Changing an antibody against a cyanobacterial S1 motif protein

The target is an S1 motif domain-containing protein from Cyanobacteriota, possibly one domain of a longer chain. Its site combines an acidic loop, strands bearing hydrophobic and polar side chains, neighbouring loops and a helical stretch near the N-terminus.

Target sequence: MSDLIQEMSDPFWNQVKSTYRLGELIHGKVEHHAPFGIFVDISDERVRGLVQITDFVDRGDMTPEMYPDIGSPIGAVVIGYIEDDRNQIWLSVKPSVLQKALVRLKISATSEQS

Starting antibody Fv: VH: QVQLVQSGAEVKKPGASVKVSCKASGYTFTRHPMHWVRQAPGQGLEWMGRIIPVNGDTKYAPRLQDRVTMTRDTSTSTVYMELSSLRSEDTAVYYCARPYDANLEGSTSLAYWGQGTTVTVSS VL: DVVMTQSPLSLPVTLGQPASISCKSSQSLVDKYGNRFLNWFQQRPGQSPRRLIYKVSKRSSGVPDRFSGSGSGTDFTLKISRVEAEDVGVYYCMQTLESPLTFGQGTRLEIK

Structure prediction before any mutation:
Amino acid sequence: MSDLIQEMSDPFWNQVKSTYRLGELIHGKVEHHAPFGIFVDISDERVRGLVQITDFVDRGDMTPEMYPDIGSPIGAVVIGYIEDDRNQIWLSVKPSVLQKALVRLKISATSEQS
Amino acid sequence: QVQLVQSGAEVKKPGASVKVSCKASGYTFTRHPMHWVRQAPGQGLEWMGRIIPVNGDTKYAPRLQDRVTMTRDTSTSTVYMELSSLRSEDTAVYYCARPYDANLEGSTSLAYWGQGTTVTVSS
Amino acid sequence: DVVMTQSPLSLPVTLGQPASISCKSSQSLVDKYGNRFLNWFQQRPGQSPRRLIYKVSKRSSGVPDRFSGSGSGTDFTLKISRVEAEDVGVYYCMQTLESPLTFGQGTRLEIK
């Protein structure tokens, strides 16, 4: 609650969060590999995307050798925001998370025809 | 709520080792790094290093890297810091601390602190 | 290593008056995205450190608005607009741009 109040008084994060909403599938390119995950260029000079090593697979171990290649296109779901001293969008590519986001898009497209 | 509960005070002789524990609760242990910071009596804060619990990746302060080892036990949500070859200047309060965000990069803005563990090294 | 230098190291202040603490870094704490990697902590007597400010100027949850932070790439200031008795303690700046993470020497704030 208190952190949300501070966020709402922060024009930068208010704008970023309205652009990249929780649960939204977004697209970018793999920018950099690190032991803790990958950075994703989302074509936004304000923020960087981050898929953390814990957000690749639903089961089993993920290792840096398994990361998609630098420069590769990537679709990922917004699962949070990393606002403490690194302006980053927390992304997931877990199959379960991607599937949920795709189902959500399909339902939205169908209801717009009604 | 986030809680970081550390092991009790230790008294050691020079040349010994000490192992301090930090038990975490109230959050997903593997989603956040854990840092260690120490403070000698009447002195400032010194960062010792951090561990990423999901894979055990560590980064240590260069001054301490030959003597410090950080480990974790994910089944008990506990991080350990071991300092070997103790000297009198290692007398300090040792804190575990966690960043606010679920950011494994190992940044940053140490929002949650343990109660501290006093380690006294004396002959 | 990034060196963090605080001044003054001792700061006696009259109750109700403003206080200002300076912190300077040996290199810029701003990255190419405009992130600013400077934090302030308060340590009351006998307590663990408490985060006050992150990203130079953002107050942590529960921190009174009499605390404010400002600064540039290498020069940073923590201000207390009206010092209260509970503000007694030691204040530290810390950089998080790169490892090893480093703190300033601390500023001891006292009521005179």

All structures and binding outcomes here are model predictions, not experimental findings. Numbering runs sequentially along each chain rather than by an antibody scheme. Antibody residues are marked VH or VL, and unmarked residues belong to the target. Each step is compared with the working design, the best so far.

Step 1. VH Glu105 touches Phe36, forms a salt bridge with Arg86 and hydrogen-bonds to Gln88, while VL Asn39 has no steady target contact. What happens with isoleucine in place of VH Glu105 and phenylalanine in place of VL Asn39?

Prediction: The variant scores far below the starting design, which is kept. The model cannot place it reliably. Lost polar pairing or crowding by the new ring could be responsible.

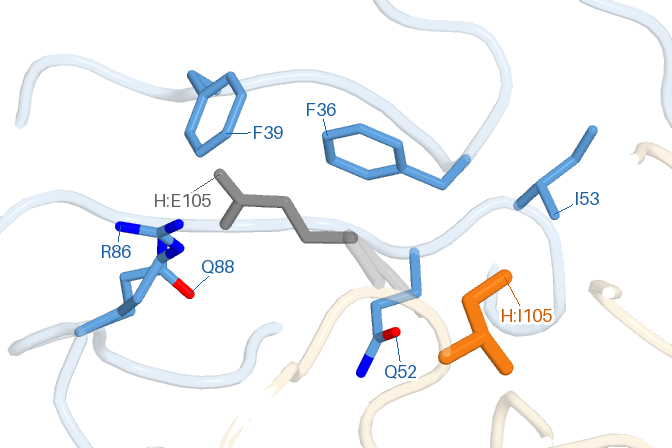
Isoleucine (orange) in place of VH Glu105 (gray), overlaid on the earlier pose near target Phe36, Arg86 and Gln88 (blue). Only one of the repeated predictions is pictured each time, with dashes for its possible hydrogen bonds; some don't hold up in repeat predictions, and the text doesn't count them.

Step 2. VL Lys58 pairs with Asp10, and the VL Arg59 backbone hydrogen-bonds to Gln6. What about aspartate in place of VL Lys58 and serine in place of VL Arg59?

Prediction: Binding is far less likely, by the model, and the changes are dropped. No dependable pose emerges, plausibly because attraction to Asp10 becomes repulsion.

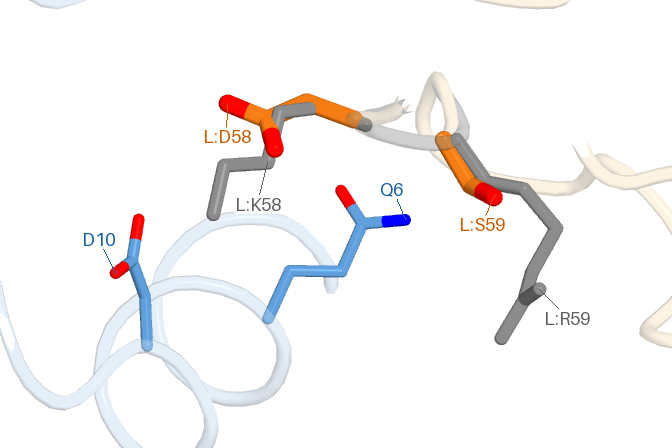
VL Asp58 and VL Ser59 overlaid near target Gln6 and Asp10.

Step 3. In CDR-H3, VH Tyr100 touches Asp84 and hydrogen-bonds to Asp3, while VH Ser109 hydrogen-bonds to Asp84. How do arginine in place of VH Tyr100 and asparagine in place of VH Ser109 fare?

Prediction: The pair outperforms the start in silico and enters the working design. Arginine gives up Asp3 but rests against Asp84, and asparagine hydrogen-bonds to the Asp84 backbone and, through its own backbone, to Asp85. Positive charge probably suits this acidic loop, though neither change is tested alone.

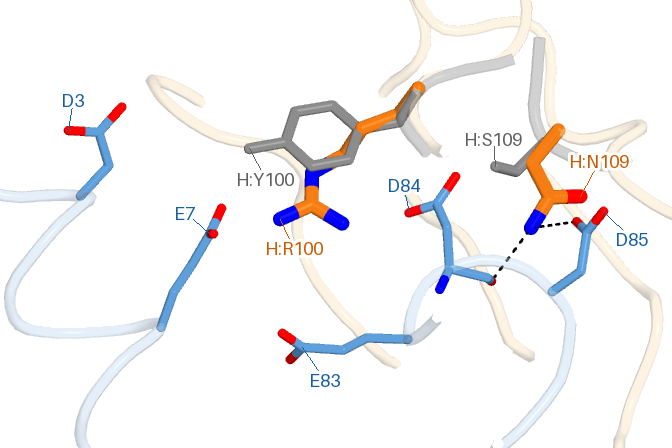
VH Arg100 and VH Asn109 with target Asp3, Asp84 and Asp85.

Step 4. VH Asp101 touches Ile82 and hydrogen-bonds to the acidic loop's backbone, close to Asp84's like charge. VH Ala102 meets Gln52 and Trp90, VH Glu105 now only grazes Phe36, Phe39 and Gln52, and VH Asn109 meets Asp84 and Asp85. What if these four become glutamate, glutamine, glutamine and serine, respectively?

Prediction: The variant scores above the working design and replaces it. VH Glu101 adds contact with Glu83, and VH Gln105 lies against Phe36, Phe39 and Leu50 while hydrogen-bonding to Gln88. VH Gln102 keeps alanine's partners, and VH Ser109 keeps only Asp85. Longer reach at VH 101 and a neutral amide beside the hydrophobic patch may both help.

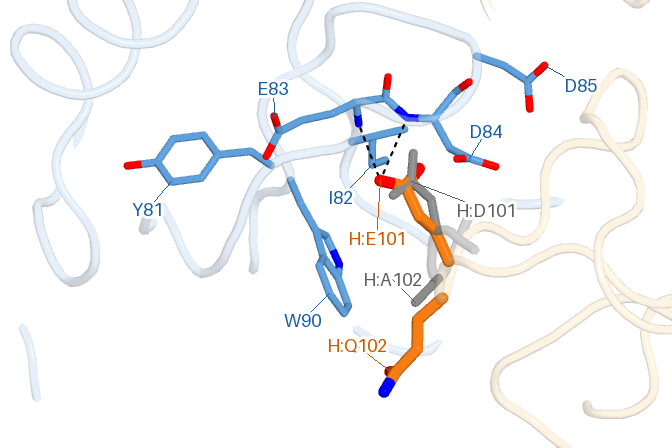
VH Glu101 and VH Gln102 with target Ile82, Glu83, Asp84 and Trp90.

Step 5. VH Leu104 meets Gln52, while VL Lys55 touches Asp84 and Asp85 and hydrogen-bonds to Asn87 and the Glu83 backbone. What follows from histidine in place of VH Leu104 and arginine in place of VL Lys55?

Prediction: The pair underperforms heavily in silico and is discarded. Histidine adds a hydrogen bond to Thr54, but arginine loses Glu83 and Asp85, and VH Arg31 loses its bonds to Thr54 and Asp55. These losses seem to outweigh the gain.

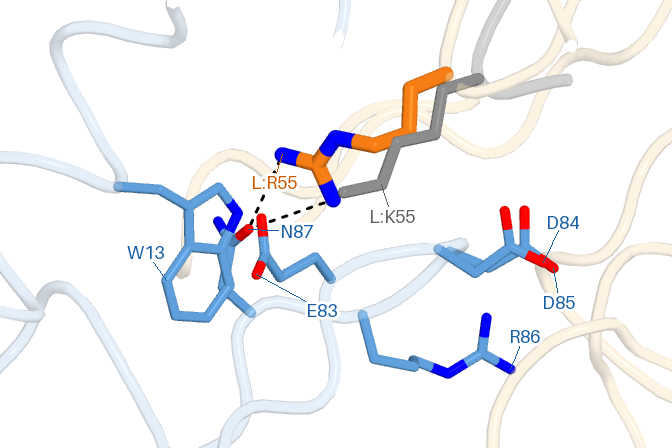
Arginine in place of VL Lys55, with target Glu83, Asp84 and Asn87.

Step 6. VH Arg100 forms a salt bridge with Asp84, VH Gln102 meets Gln52 and Trp90, VH Asn103 touches Ile82, and VL Lys58 pairs with Asp10. What if they become tyrosine, isoleucine, glutamine and asparagine, respectively?

Prediction: This scores far below the working design, which stays. Its placement is uncertain, but removing two positive partners of target aspartates is a likely cost.

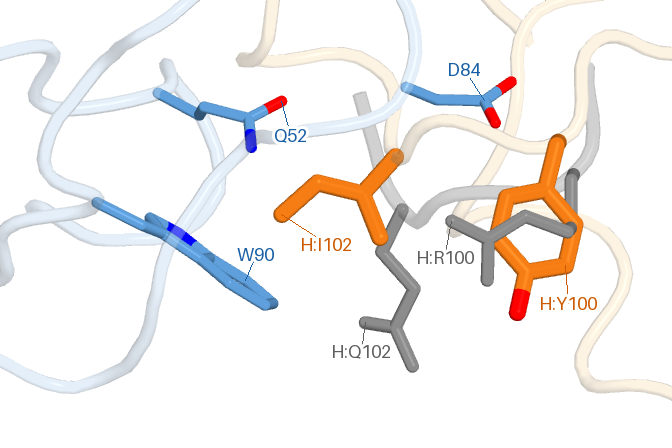
VH Tyr100 and VH Ile102 overlaid near target Gln52, Asp84 and Trp90.

Step 7. VH Gln102 rests on Trp90 and VL Phe37 on Arg86. How do methionine in place of VH Gln102 and tyrosine in place of VL Phe37 compare?

Prediction: The variant is less likely to bind, by the model, and is set aside. Methionine keeps the same partners and tyrosine adds Asp85, so the contacts do not explain the decline.

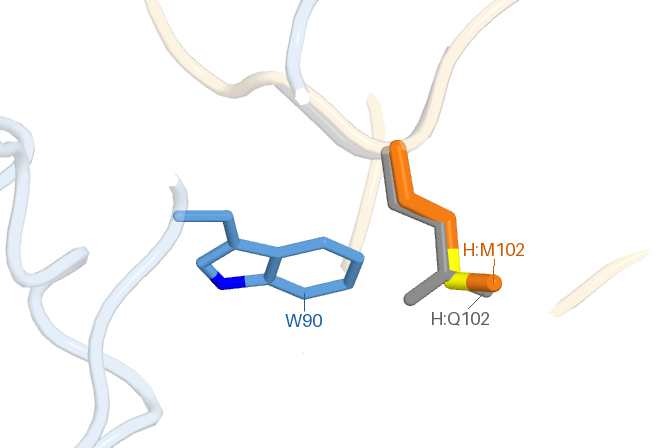
Methionine in place of VH Gln102, beside target Trp90.

Step 8. VH Ile52 touches Phe36, VH Glu101 spans Ile82 to Asp84, VH Gln102 meets Trp90, and VH Gln105 reaches the hydrophobic patch and Gln88. What if they become leucine, aspartate, alanine and asparagine, respectively?

Prediction: The set scores below the working design and is dropped. Leucine loses Phe36, aspartate keeps its backbone bonds but loses its packing, and asparagine reaches only Phe36. Alanine retains its partners. Shorter reach at VH 101 may contribute, but the causes cannot be separated.

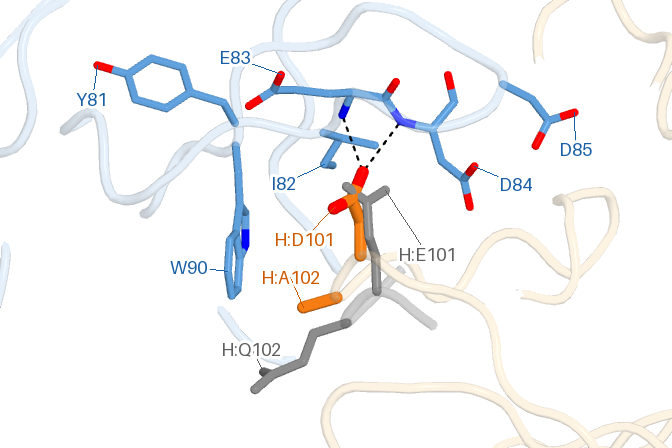
VH Asp101 and VH Ala102 with target Ile82, Asp84 and Trp90.

Step 9. VH Gly106 has no steady target contact, and the VH Ser107 backbone hydrogen-bonds to Arg86. What comes of proline in place of VH Gly106 and asparagine in place of VH Ser107?

Prediction: Binding is more likely, by the model, and both changes are carried forward. Proline settles against Phe36, asparagine preserves the backbone bond, and VH Gln105 gains a hydrogen bond to Arg86 while losing Phe39. Proline may also stiffen CDR-H3 in a useful shape, although its effect is not isolated.

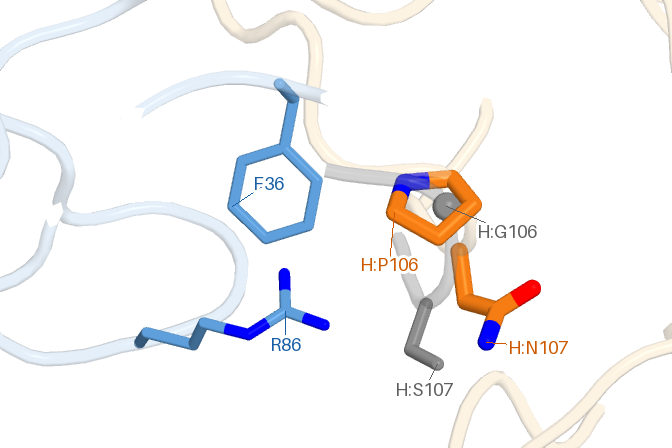
VH Pro106 and VH Asn107 with target Phe36 and Arg86.

Step 10. VH Glu101 holds the acidic loop, VH Gln102 and VH Leu104 make backbone hydrogen bonds to Gln52, and VH Gln105 bonds to Arg86 and Gln88. What if they become asparagine, glycine, proline and asparagine, respectively?

Prediction: The variant falls far below the working design in silico and is not kept. No trustworthy pose results. Flexible glycine and proline, which lacks a backbone NH, may disturb the stretch facing Gln52.

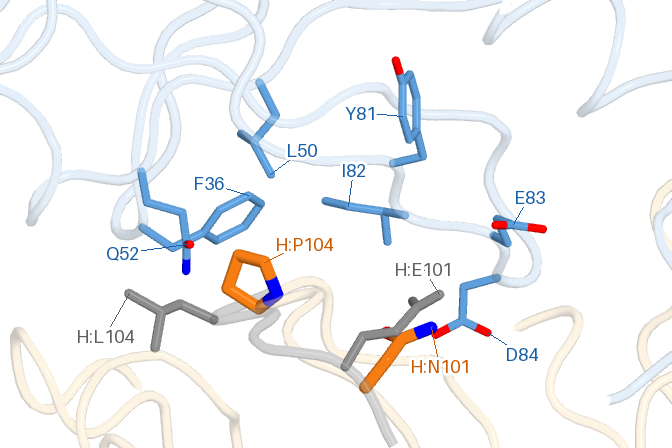
VH Asn101 and VH Pro104 with target Gln52, Ile82 and Asp84.

Step 11. VH Gln105 contacts Phe36, Leu50, Arg86 and Gln88, and VL Phe37 touches Arg86. What about asparagine in place of VH Gln105 and leucine in place of VL Phe37?

Prediction: It scores about level with the working design, which stays. Asparagine keeps only Phe36, but leucine adds Asp85 and CDR-H2 picks up Pro35 and Phe36, perhaps compensating.

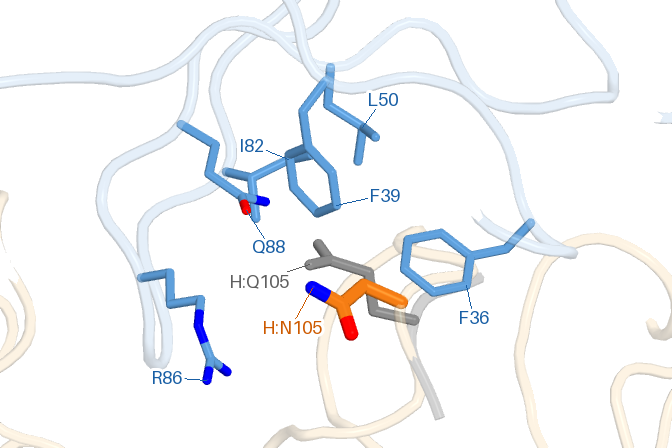
Asparagine in place of VH Gln105, with target Phe36, Leu50, Arg86 and Gln88.

Step 12. VH Arg31 pairs with Asp55 and VH Arg100 with Asp84, while VH Glu101 holds the acidic loop and VH Gln105 bonds to Arg86 and Gln88. What if they become asparagine, tyrosine, aspartate and glutamate, respectively?

Prediction: By the model, this variant is far less likely to bind, and it is discarded. It has no reliable pose. Removing two positive charges and adding a negative one probably suits the acidic surface poorly.

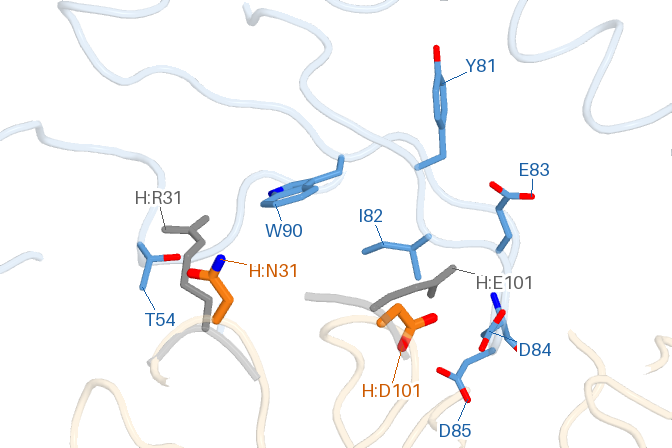
VH Asp101 and VH Asn31 overlaid near target Thr54, Asp84 and Trp90.

Step 13. VH Arg31, in CDR-H1, pairs with Asp55 but sits near the positive Lys94, and VL Ser60 just brushes Gln6. How do isoleucine in place of VH Arg31 and tyrosine in place of VL Ser60 fare?

Prediction: They underperform by a wide margin in silico and are dropped. The antibody shifts, with isoleucine on Thr54 and tyrosine on Ile5. This packing apparently cannot make up for the lost salt bridge and CDR-H3's lost packing against Glu83 and Leu50.

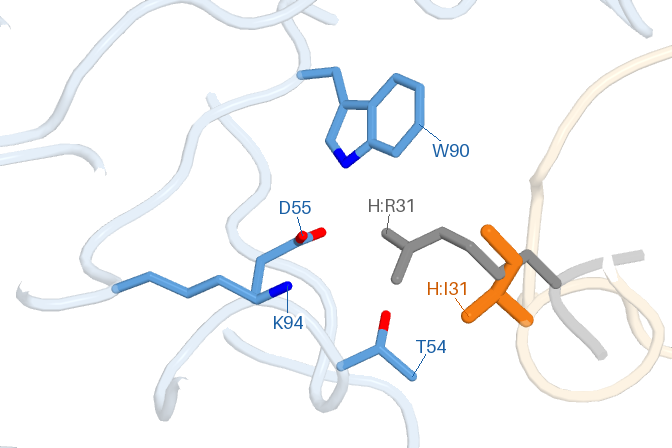
Isoleucine in place of VH Arg31, with target Thr54, Asp55 and Lys94.

Step 14. VH Glu101 lies against Ile82, Glu83 and Asp84 amid like charges, and VH Gln102 touches Trp90. What happens with aspartate in place of VH Glu101 and glycine in place of VH Gln102?

Prediction: The variant scores below the working design, which is retained. The backbone hydrogen bonds survive, but both positions lose their packing, suggesting that side-chain contact matters here too.

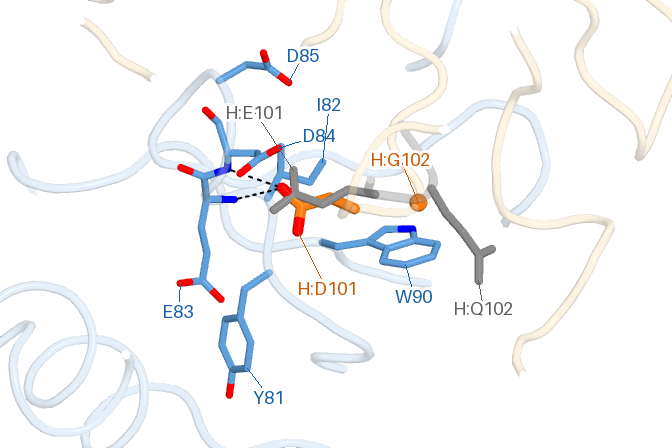
VH Asp101 and VH Gly102 with target Ile82, Asp84 and Trp90.

Step 15. VL Tyr33 rests against Arg48 and hydrogen-bonds to it, and VL Lys58 pairs with Asp10. What about aspartate in place of VL Tyr33 and tyrosine in place of VL Lys58?

Prediction: Binding becomes far less likely, by the model, and neither change is kept. No convincing pose supports a new charge pair with Arg48. Losing the aromatic contact, the Asp10 salt bridge or both may explain this.

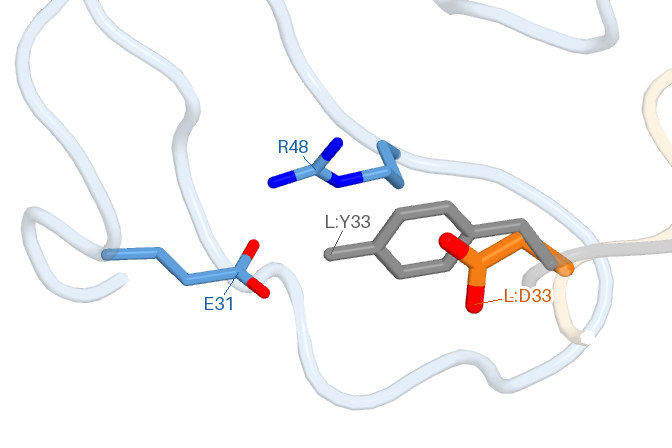
Aspartate in place of VL Tyr33, overlaid near target Glu31 and Arg48.

Step 16. VH Arg31 pairs with Asp55 near Lys94, and VH Glu101 spans Ile82 to Asp84. What does aspartate in place of each do?

Prediction: The pair underperforms in silico and is set aside. VH Asp31 finds no steady partner, not even Lys94, and VH Asp101 loses packing against Glu83. The missing Asp55 salt bridge is a plausible cost.

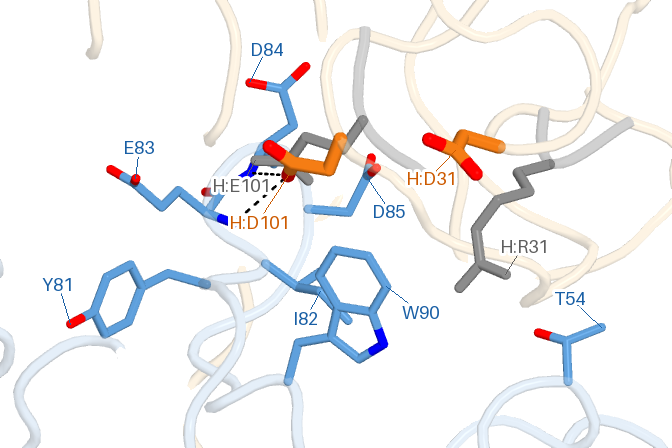
VH Asp101 and VH Asp31 with target Thr54, Ile82 and Asp84.

The best design overall comes from step 9 and scores far above the start. It carries VH Arg100, VH Glu101, VH Gln102, VH Gln105, VH Pro106 and VH Asn107, with VL unchanged.

Final sequence: VH: QVQLVQSGAEVKKPGASVKVSCKASGYTFTRHPMHWVRQAPGQGLEWMGRIIPVNGDTKYAPRLQDRVTMTRDTSTSTVYMELSSLRSEDTAVYYCARPREQNLQPNTSLAYWGQGTTVTVSS VL: DVVMTQSPLSLPVTLGQPASISCKSSQSLVDKYGNRFLNWFQQRPGQSPRRLIYKVSKRSSGVPDRFSGSGSGTDFTLKISRVEAEDVGVYYCMQTLESPLTFGQGTRLEIK

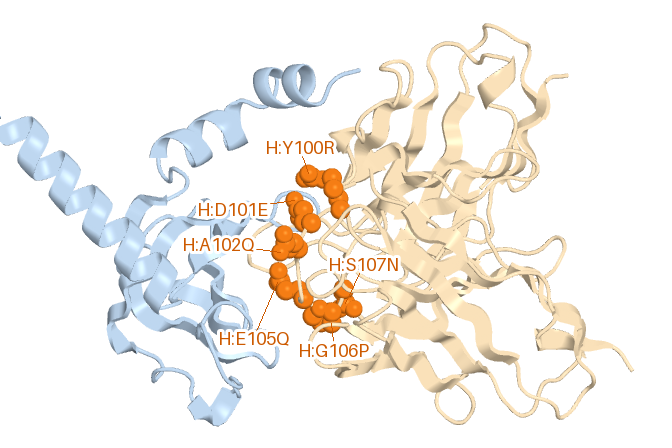
The final complex, with the target pale blue, the antibody pale orange and side chains that differ from the start as orange spheres.

Because changes always come in groups, single-position preferences are inferences. The predictions favor positive side chains facing the target's acids: VH Arg31 at Asp55, VH Arg100 at Asp84, VL Lys55 along the acidic loop and VL Lys58 at Asp10. They favor a CDR-H3 that combines backbone hydrogen bonds with packing, using glutamate at VH 101, glutamine at VH 102 over Trp90, leucine at VH 104 by Gln52, a neutral amide at VH 105, and proline then asparagine at VH 106 and 107 beside Phe36 and Arg86. They also support keeping VL Tyr33 against Arg48. They weigh against giving up the salt bridges to target aspartates, shortening VH 101, putting glycine at VH 102, or assuming that a side chain of the same charge will fit equally well.